# Antibody Fv variants against a bacterial EfeO-type cupredoxin-like domain-containing protein

Target sequence: MRNRFLPLFAALAIVGNVHAATPEAALAIKNHQFEPSELRVPAGQRIKLVVHNQDNTAEEFESHKMNREKVIPGGAKATIYIGPLKPGRYEFFGEYNEATAKGVVIAE

Starting Fv, with heavy chain (HC) and light chain (LC) each numbered sequentially: VH: QVQLVQSGAEVKKPGSSVKVSCKASGYIFAYSRLSWVRQAPGQGLEYLGYIDPDDGSANYNDKFKGRVTITADKSTSTAYMELSSLRSEDTAVYYCARLKSSSTERFRVVWGQGTMVTVSS VL: DVVMTQSPLSLPVTLGQPASISCRSSQSLQNSNGTNFLYWFQQRPGQSPRRLIYKGSNRDSGVPDRFSGSGSGTDFTLKISRVEAEDVGVYYCMQQYGFLITFGQGTKLEIK

Backbone model:
């Protein structure tokens, strides 16, 4: 029962909108956490990742496996292009809050 | 390996502008911020600002706001720093650098070789 | 802007003796997880700067273990346990917790 409150949007996670030309996926940062923490994207395609930092402090999206970093000011939205990715799991984290801001992109 | 290769030395007159280039290789240019730092002869390091090549956004040290413009060209993996209204105190070595990192080789700190800009009458 | 203040600015040291350099920031560089966004650089004469320490206390790859970083929040120290001739140069602290980087003034280490 304790874990039911951690994934606030996990049960409501809807596959992000995919544009006809470039698939799009959405992330939010809230309370120093990524929502959703698990993001499914098509493998082999470039993905437009839109990240809305709903906290009032800066955060940095970072992934070693995707070789990607981006600072996102508090209250701001940022577009981060990722991929094309081979099928697999690609961890990411928030550098300023790495204990709580964690996630994974699953390419399939 | 990550490399940052800068354009050659420049001699400029006061009141003119200089544009220094920095060509990146060995990593995906759009994925990391690129910073500009200068060092006047015998002086310390002075931060000018950075560019995020992904969206072209730049942030400047207020000391240089209005005189410095930092840009990036993703198609050539090249960043540029332009400083206008040059004065003799702008004489310095100008570095591009990738300063943000973890300990991994992909995010190691890398400095360009530096570009000497001399401003004299 | 985050102001970084180094002490001393000039540090003559006898070969083989320890050296200590202090860096103070005008605001905390520590995040909620205890990570300190404070970095130490060495610039040998005629060379580009080289990172020694990242995130307060972590030695960068290839940096001798005689270099160590300590401190947290607003107060940080770089120590060299036994100074060697190759350690001559200028040492800078740098912060990267705000959006813009700021450097300390530099500490010139010389063998006396």
């Amino acid at each position: 029962m304790r874990n039911r409150f951690l994934p606030l949007f996990a049960a409501l996670a809807i596959v992000g909108n995919v544009h006809a030309a470039t698939p799009e996926a959405a992330l939010a940062i809230k309370n120093h956490q990524f929502e959703p923490s698990e993001l499914r994207v098509p493998a082999g395609q470039r993905i437009k990742l839109v990240v809305h930092n709903q906290d009032n402090t800066a955060e940095e999206f970072e992934s070693h496996k995707m070789n990607r970093e981006k600072v996102i000011p508090g209250g701001a939205k940022a577009t981060i292009y990722i991929g094309p990715l081979k099928p697999g799991r690609y961890e990411f984290f928030g550098e300023y809050n790495e204990a709580t801001a964690k996630g994974v992109v699953i390419a399939e | 390996q990550v490399q940052l290769v800068q354009s050659g030395a420049e001699v400029k007159k006061p009141g003119s502008s200089v544009k220094v280039s920095c060509k990146a290789s060995g990593y995906i240019f759009a994925y990391s911020r690129l910073s500009w730092v200068r060092q006047a002869p015998g002086q310390g390091l002075e931060y000018l600002g950075y560019i995020d090549p992904d969206d072209g956004s730049a942030n400047y040290n207020d000391k240089f706001k209005g005189r410095v413009t930092i840009t990036a060209d993703k198609s050539t993996s090249t960043a540029y720093m332009e400083l206008s209204s040059l004065r003799s105190e702008d004489t310095a070595v100008y570095y591009c650098a990738r300063l943000k990192s973890s300990s991994t080789e992909r995010f190691r700190v890398v400095w360009g070789q530096g570009t000497m800009v001399t401003v004299s009458s | 802007d985050v102001v970084m203040t180094q002490s001393p600015l000039s540090l003559p040291v006898t070969l083989g003796q320890p050296a200590s350099i202090s860096c103070r920031s005008s605001q905390s560089l520590q995040n909620s997880n205890g990570t300190n966004f404070l970095y130490w650089f060495q610039q040998r004469p005629g060379q580009s700067p080289r990172r020694l320490i990242y995130k307060g206390s972590n030695r960068d790859s290839g940096v001798p273990d005689r270099f160590s970083g300590s401190g947290s929040g607003t107060d940080f120290t770089l120590k060299i346990s036994r100074v060697e001739a190759e350690d001559v140069g200028v040492y800078y602290c740098m912060q990267q917790y705000g959006f813009l980087i700021t450097f300390g003034q530099g500490t010139k280490l010389e063998i006396k």

All structures and outcomes here are computed, and none is measured.

## LC CDR3 and target Y96

The first mutant, LC Y97D, ranks about level with the starting design, which remains the reference. The tyrosine rests against target Y96, whereas the aspartate finds no stable partner. Elsewhere, HC T104 meets target H64 and LC K55 forms a salt bridge with target E98, which may offset the lost packing.

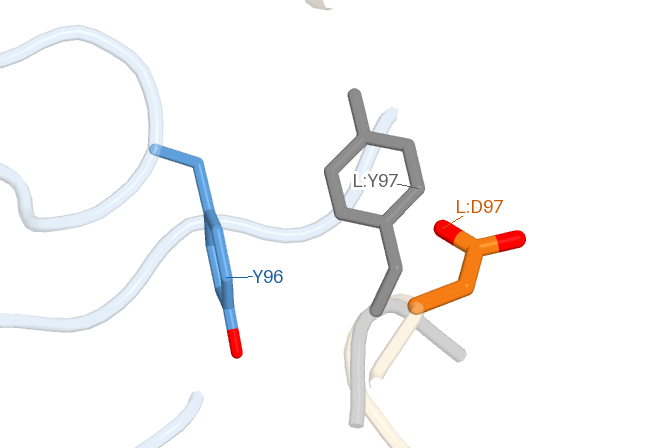
LC Y97D beside target Y96, with the old side chain in gray, the new one in orange and the target in blue. In every panel, a dashed line is a polar contact in that particular model; only those that persist from model to model count as bonds in the text.

## The HC loops and target residues 60 to 71

HC D54E, in CDR2, is expected to enhance affinity and becomes the reference. The aspartate packs and pairs with target R68. Glutamate, one methylene longer, forms salt bridges with both target R68 and K70 and hydrogen-bonds to the backbone of target Y81. Its reach probably suits this basic patch. HC S103 and T104 also gain contact with target H64.

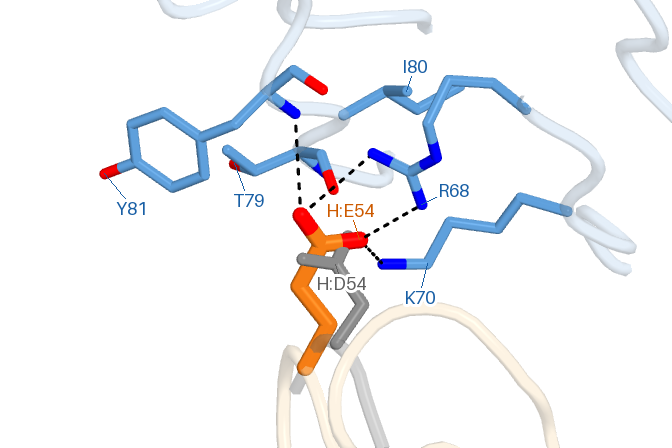
HC D54E with target R68, K70 and Y81.

Combining the reversal HC E54D with HC S102N in CDR3 comes out behind in the prediction. N102 engages target E62 and H64, which serine only grazes, but D54 no longer pairs with target K70. HC S103 also loses its hydrogen bond to target H64, and HC R33 replaces HC K100 as the salt-bridge partner of target E69. Given the previous mutant, the shorter acid is a likely cause; the effect of N102 alone is unknown.

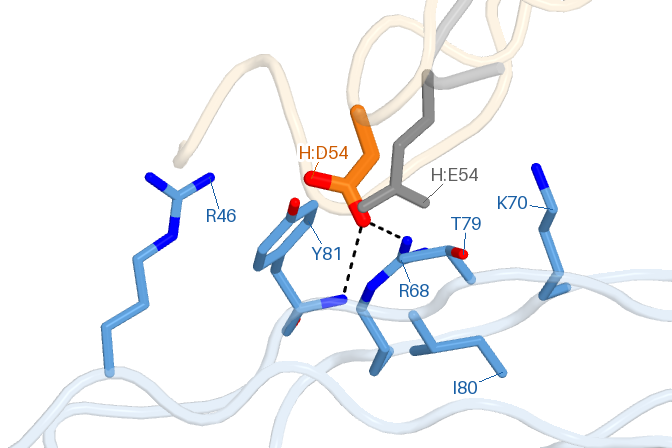
HC E54D with target R68, K70 and Y81.

With HC R33D in CDR1 and HC S103I in CDR3, computed binding goes down sharply. In the reference, R33 forms a salt bridge with target E60 and lies against target V71, while S103 hydrogen-bonds to target H64. The mutant cannot be placed reliably, so its contacts are unknown. An aspartate could repel target E60, and an isoleucine side chain cannot hydrogen-bond, so either swap may contribute.

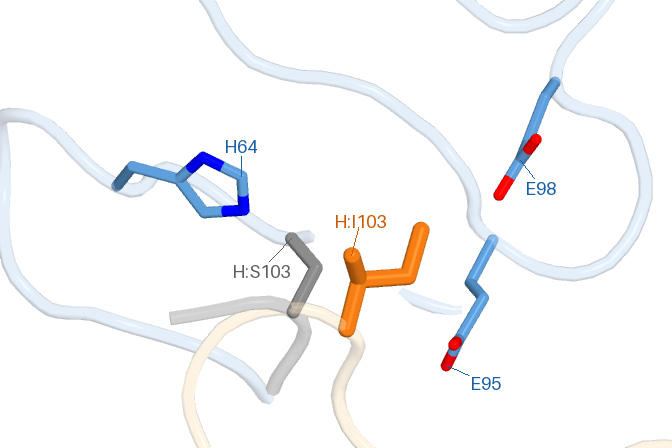
HC S103I with target H64, E95 and E98.

HC Y31L, in CDR1, ranks far lower than the reference. The tyrosine lies against target R68, but leucine meets target N67 instead. HC E54 also gives up target R68, K70 and Y81 for a salt bridge with target R46. This suggests that the aromatic ring helps align the neighboring loop with the basic patch.

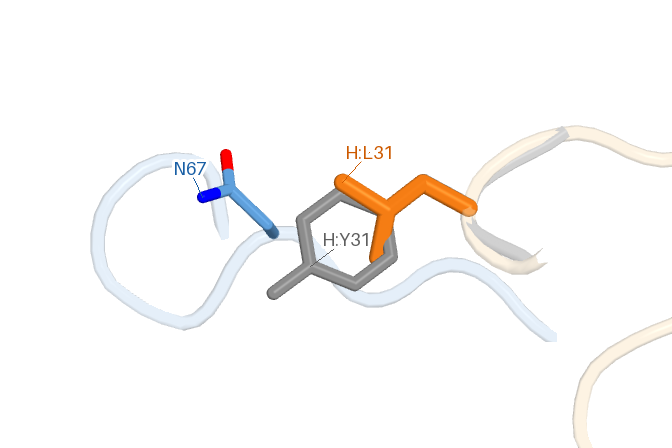
HC Y31L near target N67, with the old binder superimposed on the new pose.

Together, HC R33F and HC E54D are expected to reduce affinity greatly. No trustworthy model of the complex emerges. Phenylalanine cannot replace the salt bridge from R33 to target E60, and aspartate is already the less favored acid opposite target R68 and K70, but the share of each swap is unresolved.

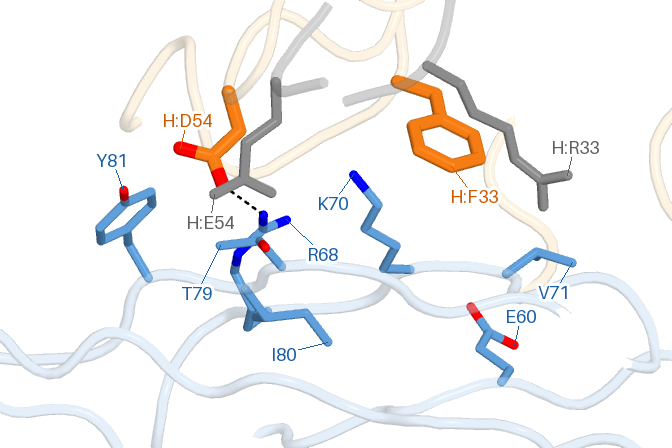
HC R33F and E54D with target E60, R68, K70 and V71.

## The LC loops near target A99 and V71

The mutant with LC N33D in CDR1 and LC F99I in CDR3 comes out far ahead in the prediction, and both swaps enter the reference. Where N33 touches target E98, D33 sits against target A99 and hydrogen-bonds to its backbone. I99 keeps the phenylalanine's contact with target V71 and adds target A58 and P73, so a branched aliphatic group may fit this nonpolar surface better. HC Y50 gains packing with target V71 and HC S101 bonds to target E95, although HC S103 loses its bond to target H64. Neither swap can be credited alone.

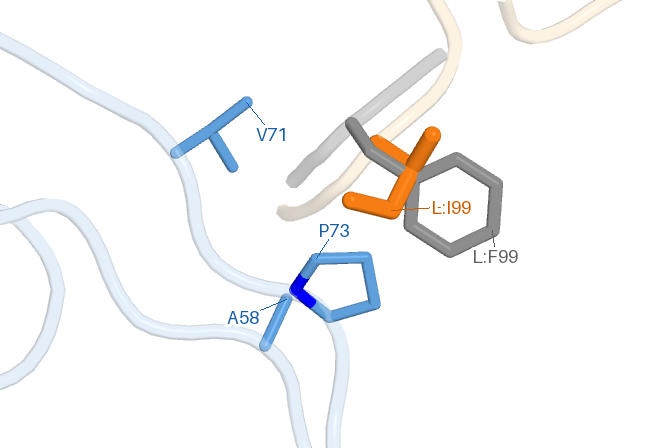
LC F99I with target A58, V71 and P73.

## The HC loops around target H64, E69 and K70

Computed binding goes down with HC D52E in CDR2. The aspartate's salt bridge to target K70 gives way to simple packing and a hydrogen bond to the backbone of target V71, and HC Y50 loses its contact with that valine. The extra length that helps at HC 54 seems to misplace the charge here.

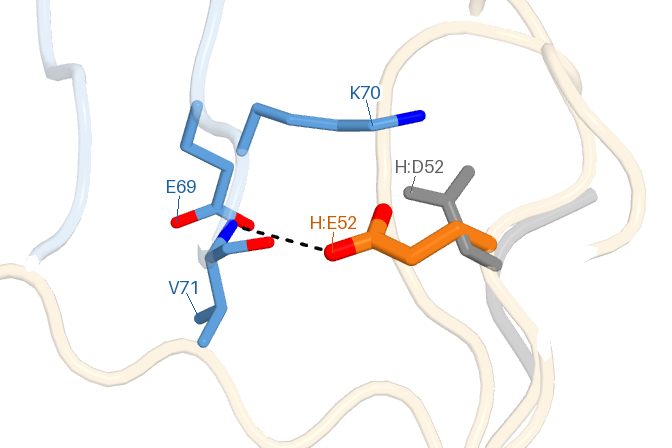
HC D52E with target E69, K70 and V71.

HC Y31R with HC S102G ranks lower. R31 still lies against target R68 and bonds to the backbone of target M66, but it brings two positive charges together. The HC E54 salt bridge to target K70 and the HC Y50 contact with target V71 disappear. Serine and glycine at HC 102 both merely brush target E95, so repulsion is a plausible cause, though added loop flexibility cannot be excluded.

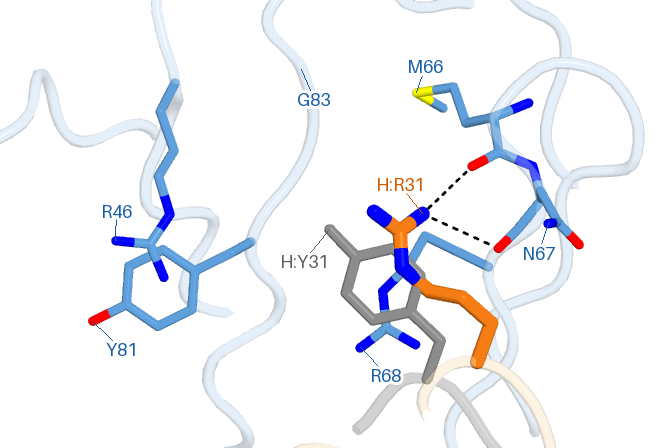
HC Y31R with target M66, N67 and R68.

HC T104S, in CDR3, leaves the prediction essentially unchanged, and the reference keeps threonine. That residue only skims target H64, and serine makes no lasting contact, so the methyl group appears to matter little.

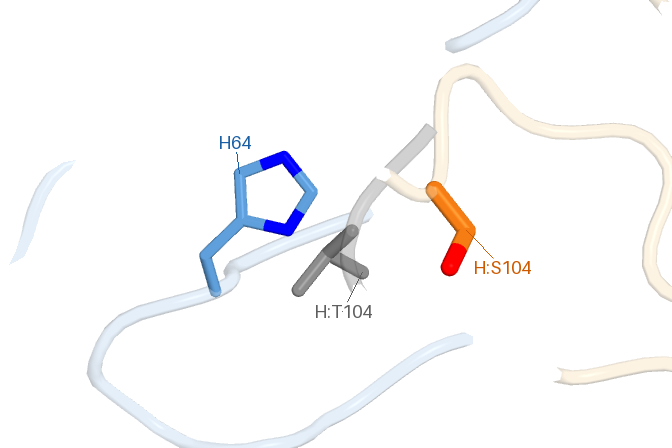
HC T104S beside target H64.

The adjacent CDR1 swaps HC S32N and HC R33Y come out far behind in the prediction. N32 trades the serine's hydrogen bond with target E69 for one with target N67. Y33 spreads along target E69, K70 and V71 but lacks the arginine's salt bridge to target E60. HC E54 also loses its pairing with target K70, and LC D33 its bond to target A99. The new contacts apparently cannot make up for these losses.

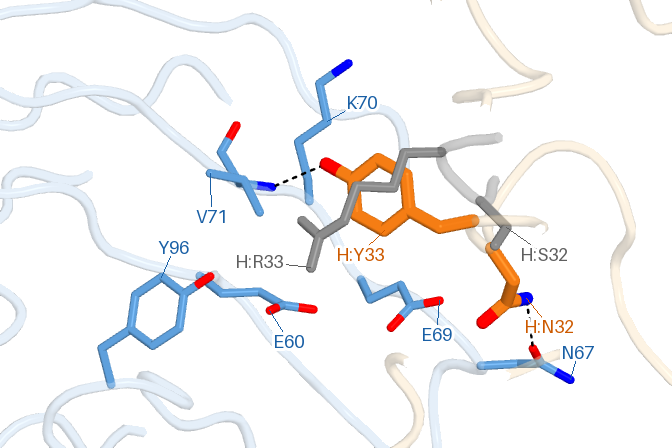
HC S32N and R33Y with target E60, N67, E69, K70 and V71.

HC Y50H plus HC D55E, both in CDR2, is expected to reduce affinity substantially. Histidine does not maintain the tyrosine's packing against target V71, and E55 scarcely reaches target K70, the salt-bridge partner of D55. The links from HC R33 to target E60 and from HC S101 to target E95 also break. Both positions lose contacts, so either may be responsible.

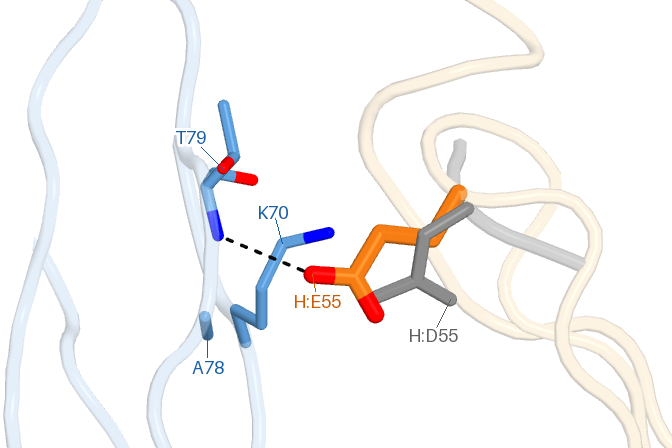
HC D55E with target K70, A78 and T79.

Pairing HC Y31D with the reversal LC D33N ranks far lower. D31 contacts target N67 rather than R68, and N33 stays against target A99 without the backbone hydrogen bond. HC S32 loses its bond to target E69, while HC R33 and Y50 leave target V71. The two effects cannot be separated, but the acid at HC 31 forms no salt bridge with target R68, consistent with a need for the ring rather than a charge.

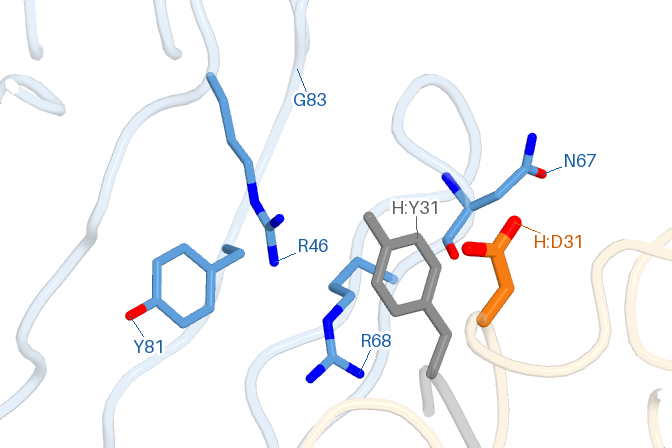
HC Y31D with target N67, R68 and Y81.

With HC S32H in CDR1 and HC K100S in CDR3, computed binding goes up, and this mutant becomes the reference. Histidine preserves the hydrogen bond to target E69 and adds packing against it. S100 offers only a hydrogen bond to target E69, in place of the lysine's salt bridges with target E60, E62 and E69, while HC F107 settles against target E62 and H64. Closer packing and the avoided cost of burying a lysine may outweigh the lost charge pairs, although neither swap is tested alone.

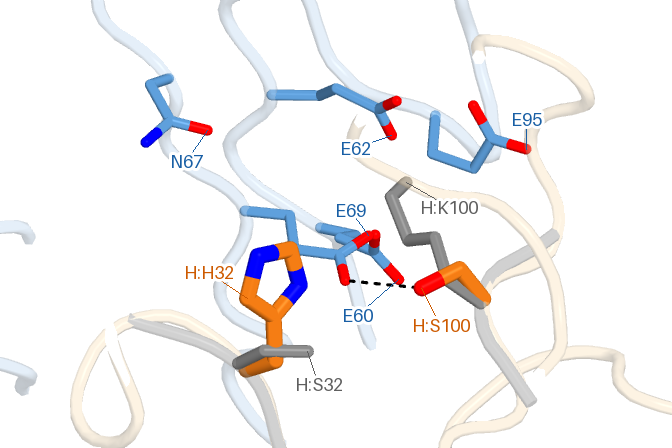
HC S32H and K100S with target E60, E62 and E69.

## The LC CDR3 backbone and target Y96

LC Q96T comes out behind in the prediction and is not retained. Glutamine has only marginal contact with target Y96, whereas T96 hydrogen-bonds to it through the LC backbone. However, LC Y97 stops packing against that tyrosine and LC G98 loses its own backbone bond to it. Glutamine may therefore act indirectly, by supporting the shape of the loop.

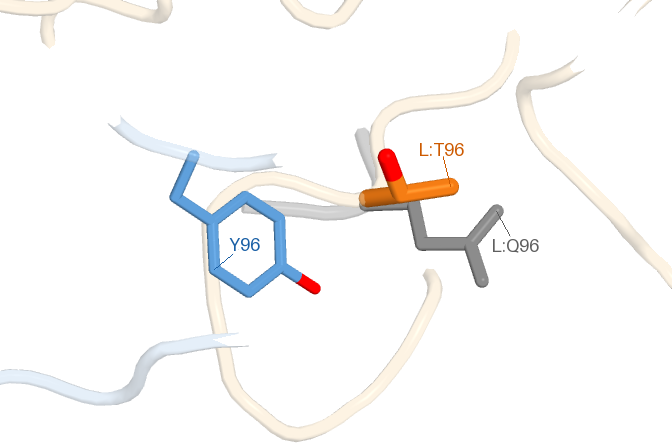
LC Q96T beside target Y96.

## The whole interface

The best design carries HC S32H, D54E and K100S with LC N33D and F99I. It ranks far higher than the start, and its interface is modelled with confidence.

Its sequence is: VH: QVQLVQSGAEVKKPGSSVKVSCKASGYIFAYHRLSWVRQAPGQGLEYLGYIDPEDGSANYNDKFKGRVTITADKSTSTAYMELSSLRSEDTAVYYCARLSSSSTERFRVVWGQGTMVTVSS VL: DVVMTQSPLSLPVTLGQPASISCRSSQSLQNSDGTNFLYWFQQRPGQSPRRLIYKGSNRDSGVPDRFSGSGSGTDFTLKISRVEAEDVGVYYCMQQYGILITFGQGTKLEIK

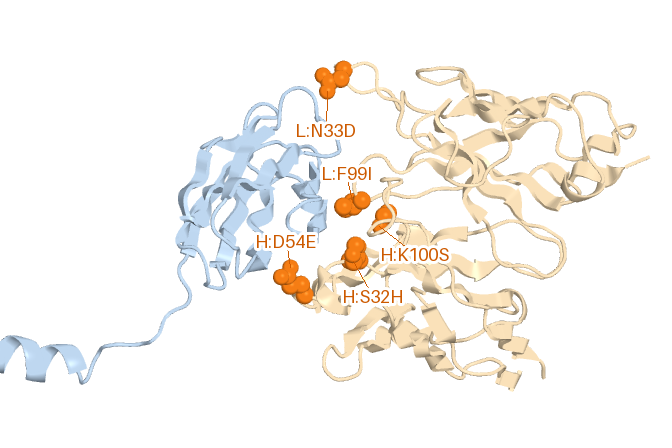
The final complex, with the target in pale blue, the binder in pale orange and side chains that differ from the start as orange spheres.

The predictions favor a binder that matches the charges along the target's strands with side chains of suitable length. Target R68 and K70 call for acids in HC CDR2: glutamate at 54, aspartate at 52 and probably aspartate at 55. Tyrosine at HC 31 covers target R68, and arginine at HC 33 pairs with target E60. Target E69 is well served by the polar combination of HC H32 and S100.

Nonpolar packing centers on target V71, through HC Y50 and LC I99, the latter favored together with LC D33 at the backbone of target A99. Glutamine is preferred to threonine at LC 96, while LC 97 tolerates aspartate and HC 104 serine.

The predictions argue against replacing HC Y31, lengthening the acid at HC 52, or changing HC Y50 and D55 together. Every mutant lacking HC R33 also ranks far lower, although each carries a second swap. New contacts are best avoided when they come at the expense of the salt bridges to target K70.